# Fitting a minibinder to a charged face of a Nocardia hydrolase

How can a small protein grip a surface that mixes positive charges, negative charges, polar amides and exposed hydrocarbon? Polar groups must give up water to meet a partner, and nonpolar groups need a close fit. This is the problem posed by a site on an M20/M25/M40 family metallo-hydrolase from Nocardia, and the binder is an 86-residue minibinder that approaches it with two helices.

Target sequence, possibly one domain of the enzyme: MPSSTTTFPDQLSRLLPEAELVRLAAELTAIPSFTGQETPLAVHVRNALLRNDIHAYHQEVQPGRLQTIARLGPETGTPALLLNGHLDMDPLGHDQPRTPFTARRDGDRLYGAGLHHMKSGLAAILGAAIMVRRSGIALRRPLLLEFVVGELQGGTGTGHALRSGLTADAAVVPEPSSVRRVITRTAGVHKFAVDMPPMDRPADCAVVRDITELLAQVSDFRVEERGLALPYSYCGNDTTHLSRAGIECCLFGPRGAGPDTEHHVLISEMRACADTLALLAARRCG

Starting binder: LARRYRELFAARFEVADEQDAVEQQILQLEAEIAELKASGGGGEEEIEARRERIKELRKESMRYTKEIDALTEQLLEVRRAMRRAQ

The predicted pose of the binder on its target:
């Protein structure tokens, strides 16, 4: 039988074993990154990317406040795909894990503060980029990664990246929608100096169709809901700014399972998300 | 060129490891400050000493960032040269 290296989809678990994906998420959990205090995590993420021979650098959004940008493929040209996720995490709440900054695995569940919102999505972005890099696929158009500050402050990091000229044809933000959902419609947030208009994109746009197909290729998960509308749509997040800038974007990310309220993620969803994003990057940028 | 790329990559890898160690020291000191505040009795001198140490470590981390940036630029130039040789 031909080597498993004959097609990219057949290689994914060898390119990034599940234990390594879980370790990526655990490393992110180990570094507190409350809003305004994201810099240590930004440094960690850049060094993790650099160790994998992925070009990465910082943007300084405010004095001493760094975010991380990475790029695979050609040095120039408009990226075909952006994977964007925020570094900042909510304050520790009443339902925090007993050891919030030490990831704890129990079966398919990985517990840790911030894994739900949204460090497991960050692990999926990292995992996808690492798989693309290790595959040796020559990208014809760049893959852009953004690990941004200040989503909880109205998306200040994504705004900075856009003003610096970073853009793409399409974007995915792995907020915890579950991999069973691809969200293209959100509620907006307008209060005081923060204005995050709603994202309102067609439920059947090209990025949604690609994700739907690719998820089915790499997992037993199926996209069950597309688009979504109030009252259960997500509120403002980084897709607000990306959509307003004309980027074809959606939410698609790993989630935990109820009724368990202790912050966690399903490892199987994190795996499926990372694999889908890797295939999407190969399709859009290859 | 490939040997030069590998040497620069290894050097950057080492600097990244040193920076990560510095960042871990900062996290440890911040945890110690939080513990001292939570214990409720005294400790202002001990807290201030740790804040000064953190300030020094943040300067060291920024020096590593600059070193990593310089090594990254050299790696990009070698990569460009390798592409021109193909």
């Amino acid at each position: 039988m031909p080597s498993s290296t004959t097609t990219f989809p057949d290689q994914l678990s060898r390119l990034l074993p599940e234990a390594e994906l879980v370790r990526l998420a655990a490393e992110l959990t180990a570094i507190p990154s409350f809003t305004g205090q994201e810099t240590p995590l930004a440094v960690h993420v850049r060094n993790a990317l650099l160790r994998n021979d992925i070009h990465a650098y910082h943007q300084e959004v405010q004095p001493g406040r760094l975010q991380t940008i990475a790029r695979l493929g050609p040095e120039t040209g408009t990226p075909a795909l952006l994977l964007n996720g925020h570094l900042d995490m909510d304050p520790l709440g009443h339902d925090q894990p007993r050891t919030p900054f030490t990831a704890r695995r129990d079966g398919d569940r990985l517990y840790g503060a911030g894994l739900h919102h949204m460090k497991s999505g960050l692990a999926a972005i990292l995992g996808a980029a690492i798989m693309v890099r290790r595959s040796g696929i020559a990208l014809r158009r760049p893959l852009l990664l953004e690990f941004v500050v200040g989503e909880l402050q109205g998306g200040t990091g994504t705004g900075h990246a856009l003003r610096s000229g970073l853009t793409a044809d399409a974007a995915v933000v792995p907020e915890p929608s579950s991999v069973r959902r691809v969200i293209t419609r959100t509620a907006g947030v307008h209060k005081f100096a923060v204005d995050m208009p709603p994202m309102d994109r067609p439920a059947d746009c090209a990025v949604v169709r690609d994700i739907t197909e690719l998820l089915a290729q790499v997992s037993d998960f199926r996209v069950e809901e597309r688009g979504l509308a109030l009252p259960y749509s997500y509120c403002g997040n980084d897709t607000t700014h990306l959509s307003r800038a004309g980027i074809e974007c959606c939410l698609f990310g790993p989630r935990g399972a109820g009724p368990d309220t202790e912050h966690h993620v399903l490892i199987s969803e994190m795996r499926a998300c990372a694999d889908t994003l890797a295939l999407l990057a190969a399709r859009r940028c290859g | 060129l490939a040997r030069r790329y590998r040497e620069l990559f290894a050097a950057r890898f080492e600097v990244a490891d040193e920076q990560d160690a510095v960042e871990q020291q900062i996290l440890q000191l911040e945890a110690e400050i939080a513990e001292l505040k939570a214990s409720g009795g005294g400790g202002e001198e001990e807290i201030e000493a740790r804040r000064e140490r953190i300030k020094e470590l943040r300067k060291e981390s920024m020096r590593y960032t600059k070193e990593i940036d310089a090594l990254t630029e050299q790696l990009l130039e070698v990569r460009r040269a390798m592409r021109r040789a193909q």

Every structure here is computed, and every gain, loss or tie is a calculated estimate rather than a measurement. Each mutant carries one substitution and is compared with the parent sequence, meaning the best design up to that point.

## 1. Glu30 to Tyr

Problem: What happens when binder Glu30, in the first helix, becomes an aromatic Tyr?

Solution: The mutant is superior by the score and becomes the parent sequence. Glu30 has no lasting contact with the target, whereas Tyr30 rests against target Gln37. Binder Arg58 also gains contact with target Thr39. The broad ring probably helps by covering surface that the carboxylate leaves unused.

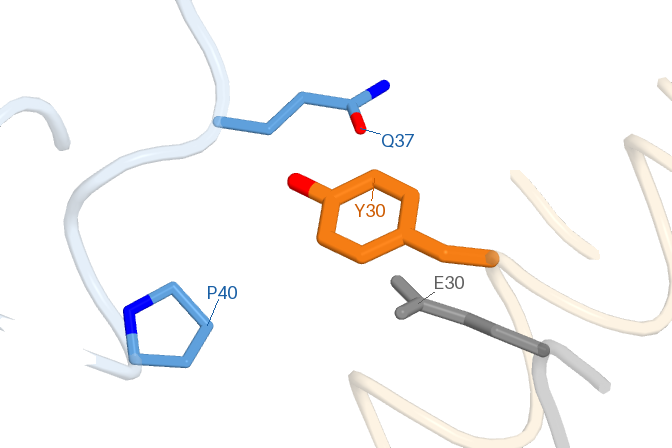
Binder Glu30 to Tyr near target Gln37 and Pro40, with the old side chain in gray, the new one in orange and target residues in blue. These views use one predicted model apiece and draw its polar contacts as dashes; the text counts only contacts that most of the models share.

## 2. Lys59 to Ala

Problem: How does the binder respond when Lys59, in the second helix, is trimmed to Ala?

Solution: Predicted binding is essentially unchanged, and the parent sequence stays. Neither Lys nor Ala touches the target consistently, so removing the long, positive side chain appears to cost the interface nothing.

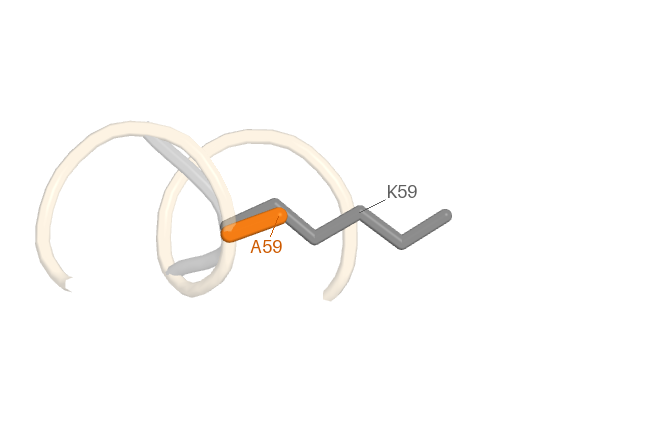
Binder Lys59 to Ala, with no target residue near enough to draw.

## 3. Asp20 to Glu

Problem: Does lengthening binder Asp20 to Glu, in the first helix, make a difference?

Solution: The modelled interaction gets stronger, and Glu20 is carried forward. Like Asp, it hydrogen-bonds to target Asn47 and forms a salt bridge with target Arg51, but it also lies against Asn47. Elsewhere, the backbone of binder Ala16 gains a hydrogen bond to Asn47, and binder Arg80 settles against target Glu75. The extra methylene plausibly improves the fit while preserving the charge pair.

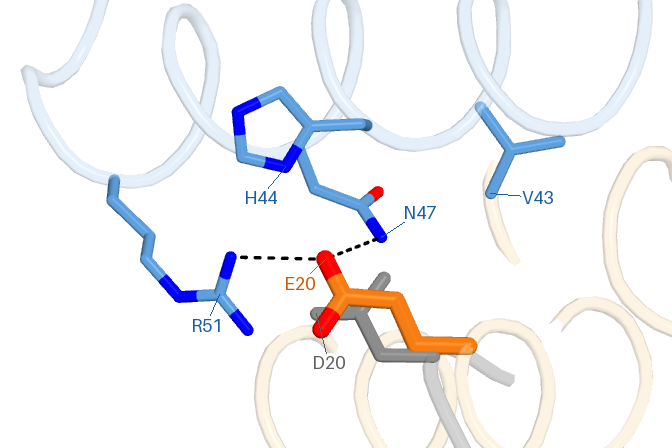
Binder Asp20 to Glu beside target Val43, His44, Asn47 and Arg51.

## 4. Thr65 to Asp

Problem: What follows from replacing binder Thr65, in the second helix, with a negative Asp?

Solution: This substitution is predicted to strengthen binding, so it joins the parent sequence. Thr65 hydrogen-bonds to target His58 and leans on it. Asp65 gives up that packing but keeps the hydrogen bond and adds a salt bridge to target Arg46, the likely source of the gain.

Other contacts shift too. Binder Phe9 gains packing against target Arg51, while binder Ala16 gains packing and Gln19 a hydrogen bond with target Asn47. The two contacts that Ala16 and Arg80 acquired in the previous mutant disappear.

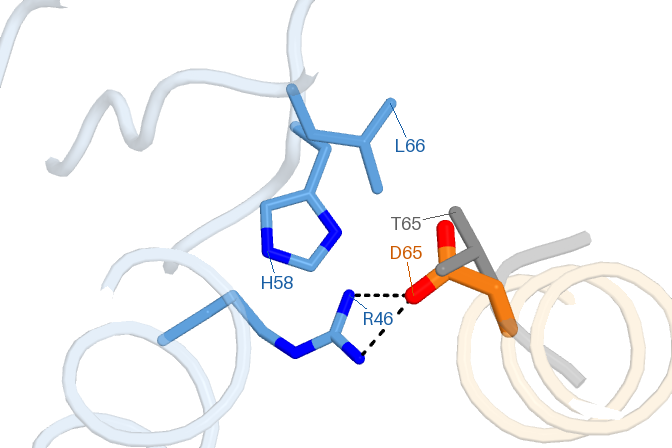
Binder Thr65 to Asp beside target Arg46, His58 and Leu66.

## 5. Arg83 to Glu

Problem: What is the effect of reversing a charge near the end of the binder's second helix, Arg83 to Glu?

Solution: The score is about level, and Arg83 stays. Its salt bridge to target Glu75 is lost, and Glu83 finds no regular partner. That bridge seems to contribute little, perhaps because binder Arg80 also pairs with Glu75.

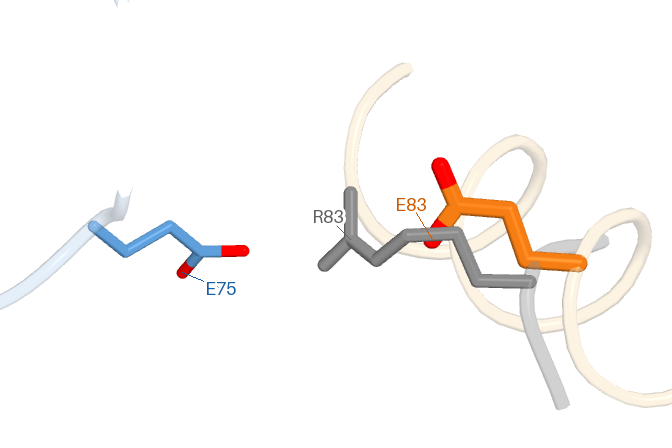
Binder Arg83 to Glu near target Glu75.

## 6. Ala16 to Met

Problem: How does the design fare when binder Ala16, in the first helix, grows into Met?

Solution: The modelled interaction is about as strong as before, so Ala16 is kept. Ala touches only target Asn47, while Met also reaches target Leu50 and Arg51. However, binder Gln19 loses its hydrogen bond to Asn47, and binder Asp69 loses its salt bridge to target Arg46. The added packing and the lost polar contacts may cancel.

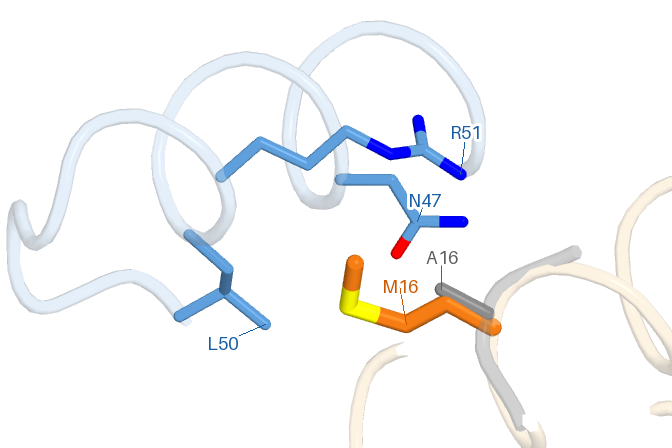
Binder Ala16 to Met beside target Asn47, Leu50 and Arg51.

## 7. Glu67 to Gln

Problem: Does neutralizing binder Glu67 to Gln, in the second helix, alter the prediction?

Solution: It makes no appreciable difference, and the parent sequence is retained. Neither the acid nor the amide engages the target steadily, which probably explains why the charge matters so little here.

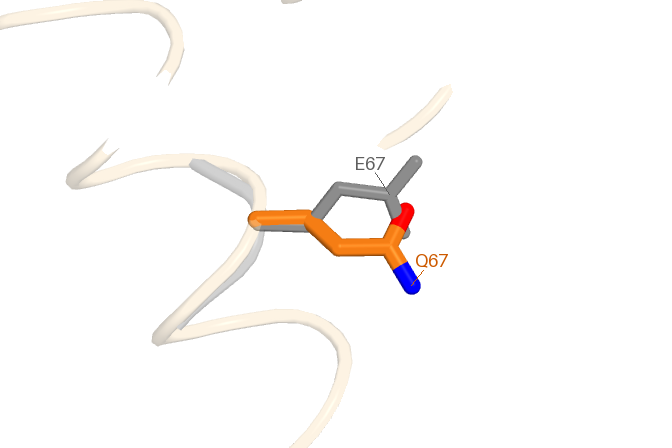
Binder Glu67 to Gln, with no target residue within drawing range.

## 8. Asp17 to Glu

Problem: What comes of extending binder Asp17 to Glu in the first helix?

Solution: Mutant and parent sequence are roughly tied by the score, so Asp17 remains. Asp forms a salt bridge with target Arg51, but Glu only grazes that residue, and binder Gln19 loses its hydrogen bond to target Asn47. The bridge appears dispensable, possibly because binder Glu20 also pairs with Arg51. The same lengthening that helps at position 20 brings no benefit here.

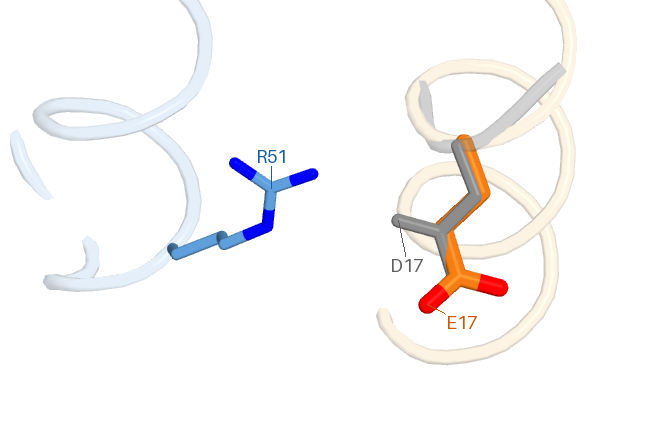
Binder Asp17 to Glu near target Arg51.

## 9. Asp65 to His

Problem: How does His compare with Asp at binder position 65, in the second helix?

Solution: The mutant is far inferior by the score, and Asp65 is retained. His65 hydrogen-bonds to target His58 and packs against it, but the salt bridge to target Arg46 is gone. Binder Ala16 and Gln19 lose their respective packing and hydrogen bond with target Asn47, while binder Arg58 gains a hydrogen bond to the backbone of target Gly64.

Thr and His both engage His58, and both fare worse than Asp, which suggests that negative charge beside Arg46 is what counts. The bulk of the His ring may add to the penalty.

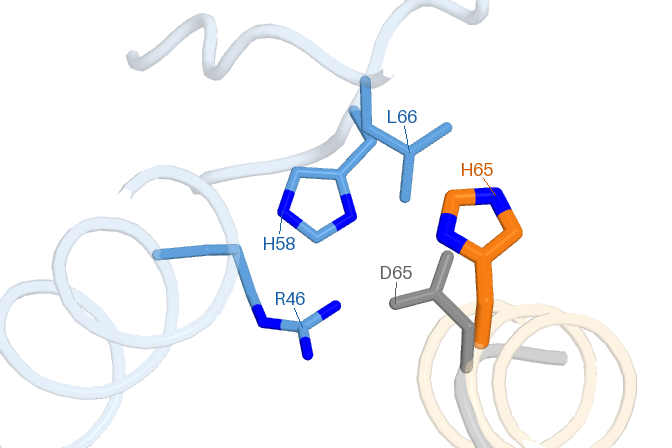
Binder Asp65 to His beside target Arg46, His58 and Leu66.

## 10. Ala81 to Gln

Problem: What happens if binder Ala81, late in the second helix, becomes a longer, polar Gln?

Solution: Computed binding holds steady, and the substitution is not adopted. Gln can donate and accept hydrogen bonds, but, like Ala, it makes no persistent contact with the target from this position.

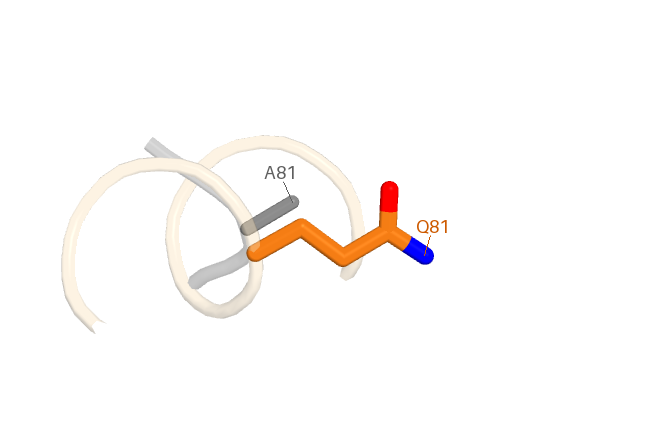
Binder Ala81 to Gln, with no target residue close enough to show.

## 11. Leu27 to Arg

Problem: What does exchanging binder Leu27 for Arg do in the first helix?

Solution: The exchange is predicted to weaken binding, so Leu27 stays. Both side chains lie against target Ile31 and Pro40, so the contacts alone do not explain the loss. A likely reason is that these nonpolar neighbours suit Leu but offer nothing to compensate a charged group for shedding water.

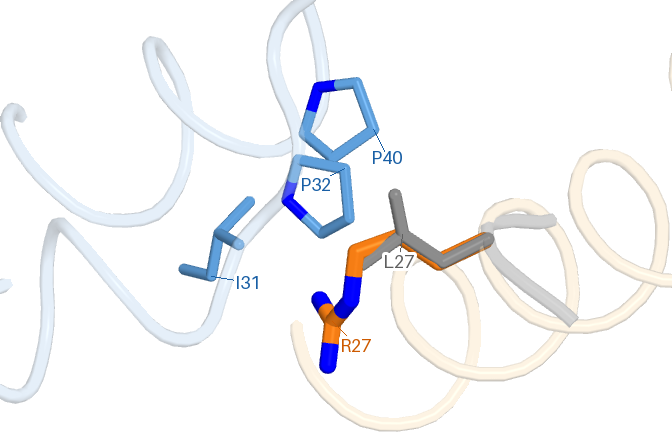
Binder Leu27 to Arg beside target Ile31, Pro32 and Pro40.

## 12. Phe13 to Tyr

Problem: Does adding a hydroxyl, binder Phe13 to Tyr in the first helix, affect the design?

Solution: The score hardly moves, and Phe13 is kept. Either ring rests on target Arg51, and the hydroxyl picks up no hydrogen bond to the target. Aromatic rings often sit well against arginine, and these two seem to do so equally.

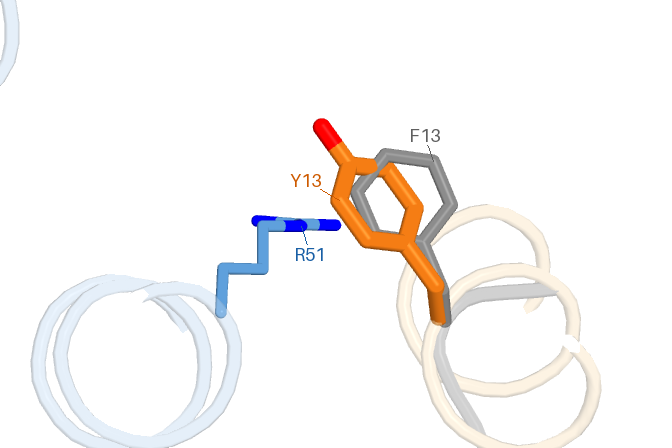
Binder Phe13 to Tyr beside target Arg51.

## 13. Asp17 to Asn

Problem: What results when binder Asp17, in the first helix, becomes the similarly sized but neutral Asn?

Solution: Predicted binding stays much the same, as does the parent sequence. A hydrogen bond to target Arg51 replaces the salt bridge, and binder Asp65 gains packing against target His58. Together with the Glu mutant, this suggests that position 17 does not need a charge pair.

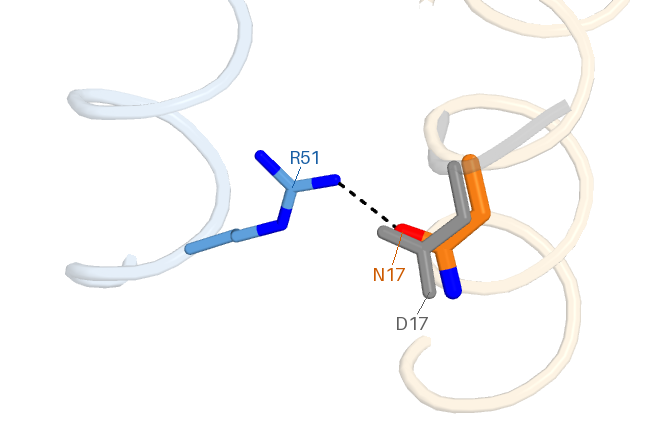
Binder Asp17 to Asn near target Arg51.

## 14. Ile68 to Leu

Problem: What is the consequence of swapping binder Ile68, in the second helix, for its isomer Leu?

Solution: The modelled interaction gets weaker, and Ile68 remains. Ile packs against target Arg46, whereas Leu only brushes Arg46 and Asn47. Binder Gln19 also loses its hydrogen bond to Arg46, although binder Asp65 gains packing against target His58. Branching close to the backbone may let Ile support Arg46 where its polar partners can reach it.

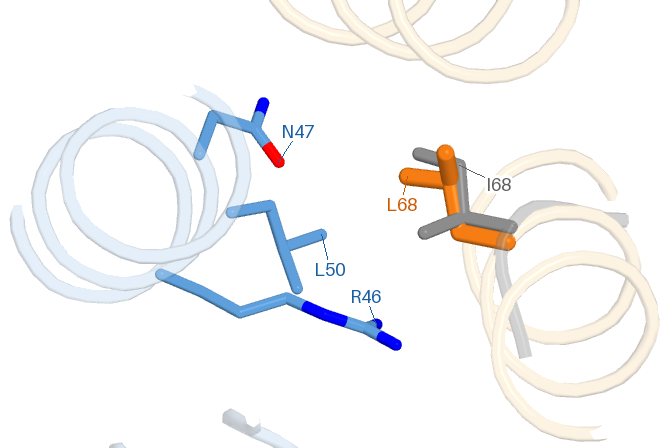
Binder Ile68 to Leu beside target Arg46, Asn47 and Leu50.

## What this target wants from a binder

The best design combines Glu30 to Tyr, Asp20 to Glu and Thr65 to Asp. It is far superior to the starting binder by the score, and its interface is predicted with confidence.

Final binder: LARRYRELFAARFEVADEQEAVEQQILQLYAEIAELKASGGGGEEEIEARRERIKELRKESMRYDKEIDALTEQLLEVRRAMRRAQ

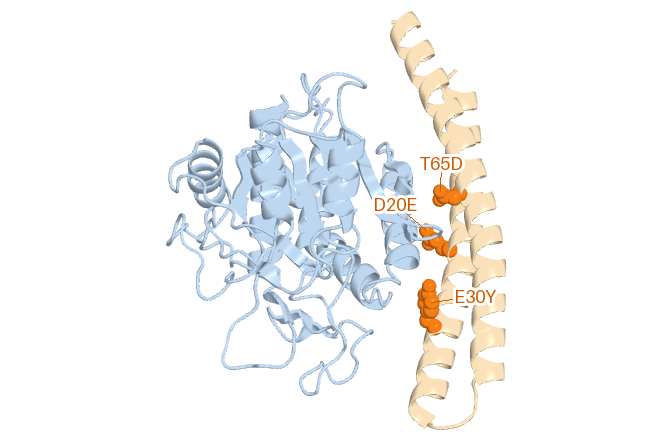
The whole final complex, with the target in pale blue, the binder in pale orange and the side chains that differ from the start as orange spheres.

The predictions favor surrounding target Arg46 with complementary groups: an acid at binder position 65, which also hydrogen-bonds to target His58, and the shape of Ile at 68. Binder Gln19 and Asp69 complete this cluster, though neither is varied. At target Asn47 and Arg51, they favor the longer acid Glu at binder position 20, and accept either Phe or Tyr at 13. Further along the first helix, they favor nonpolar Leu at 27 against target Ile31 and Pro40, and aromatic Tyr at 30 against target Gln37.

Binder Tyr5, Phe9 and Arg79 meet target Asp53, and binder Arg12 meets target Leu50, but their importance is untested. The salt bridges from binder positions 17 and 83 each appear optional, extra bulk at 16 brings no net gain, and the substitutions tried at 59, 67 and 81 matter little. The changes to avoid, according to the predictions, are Arg at 27, Leu at 68 and, above all, His in place of the acid at 65.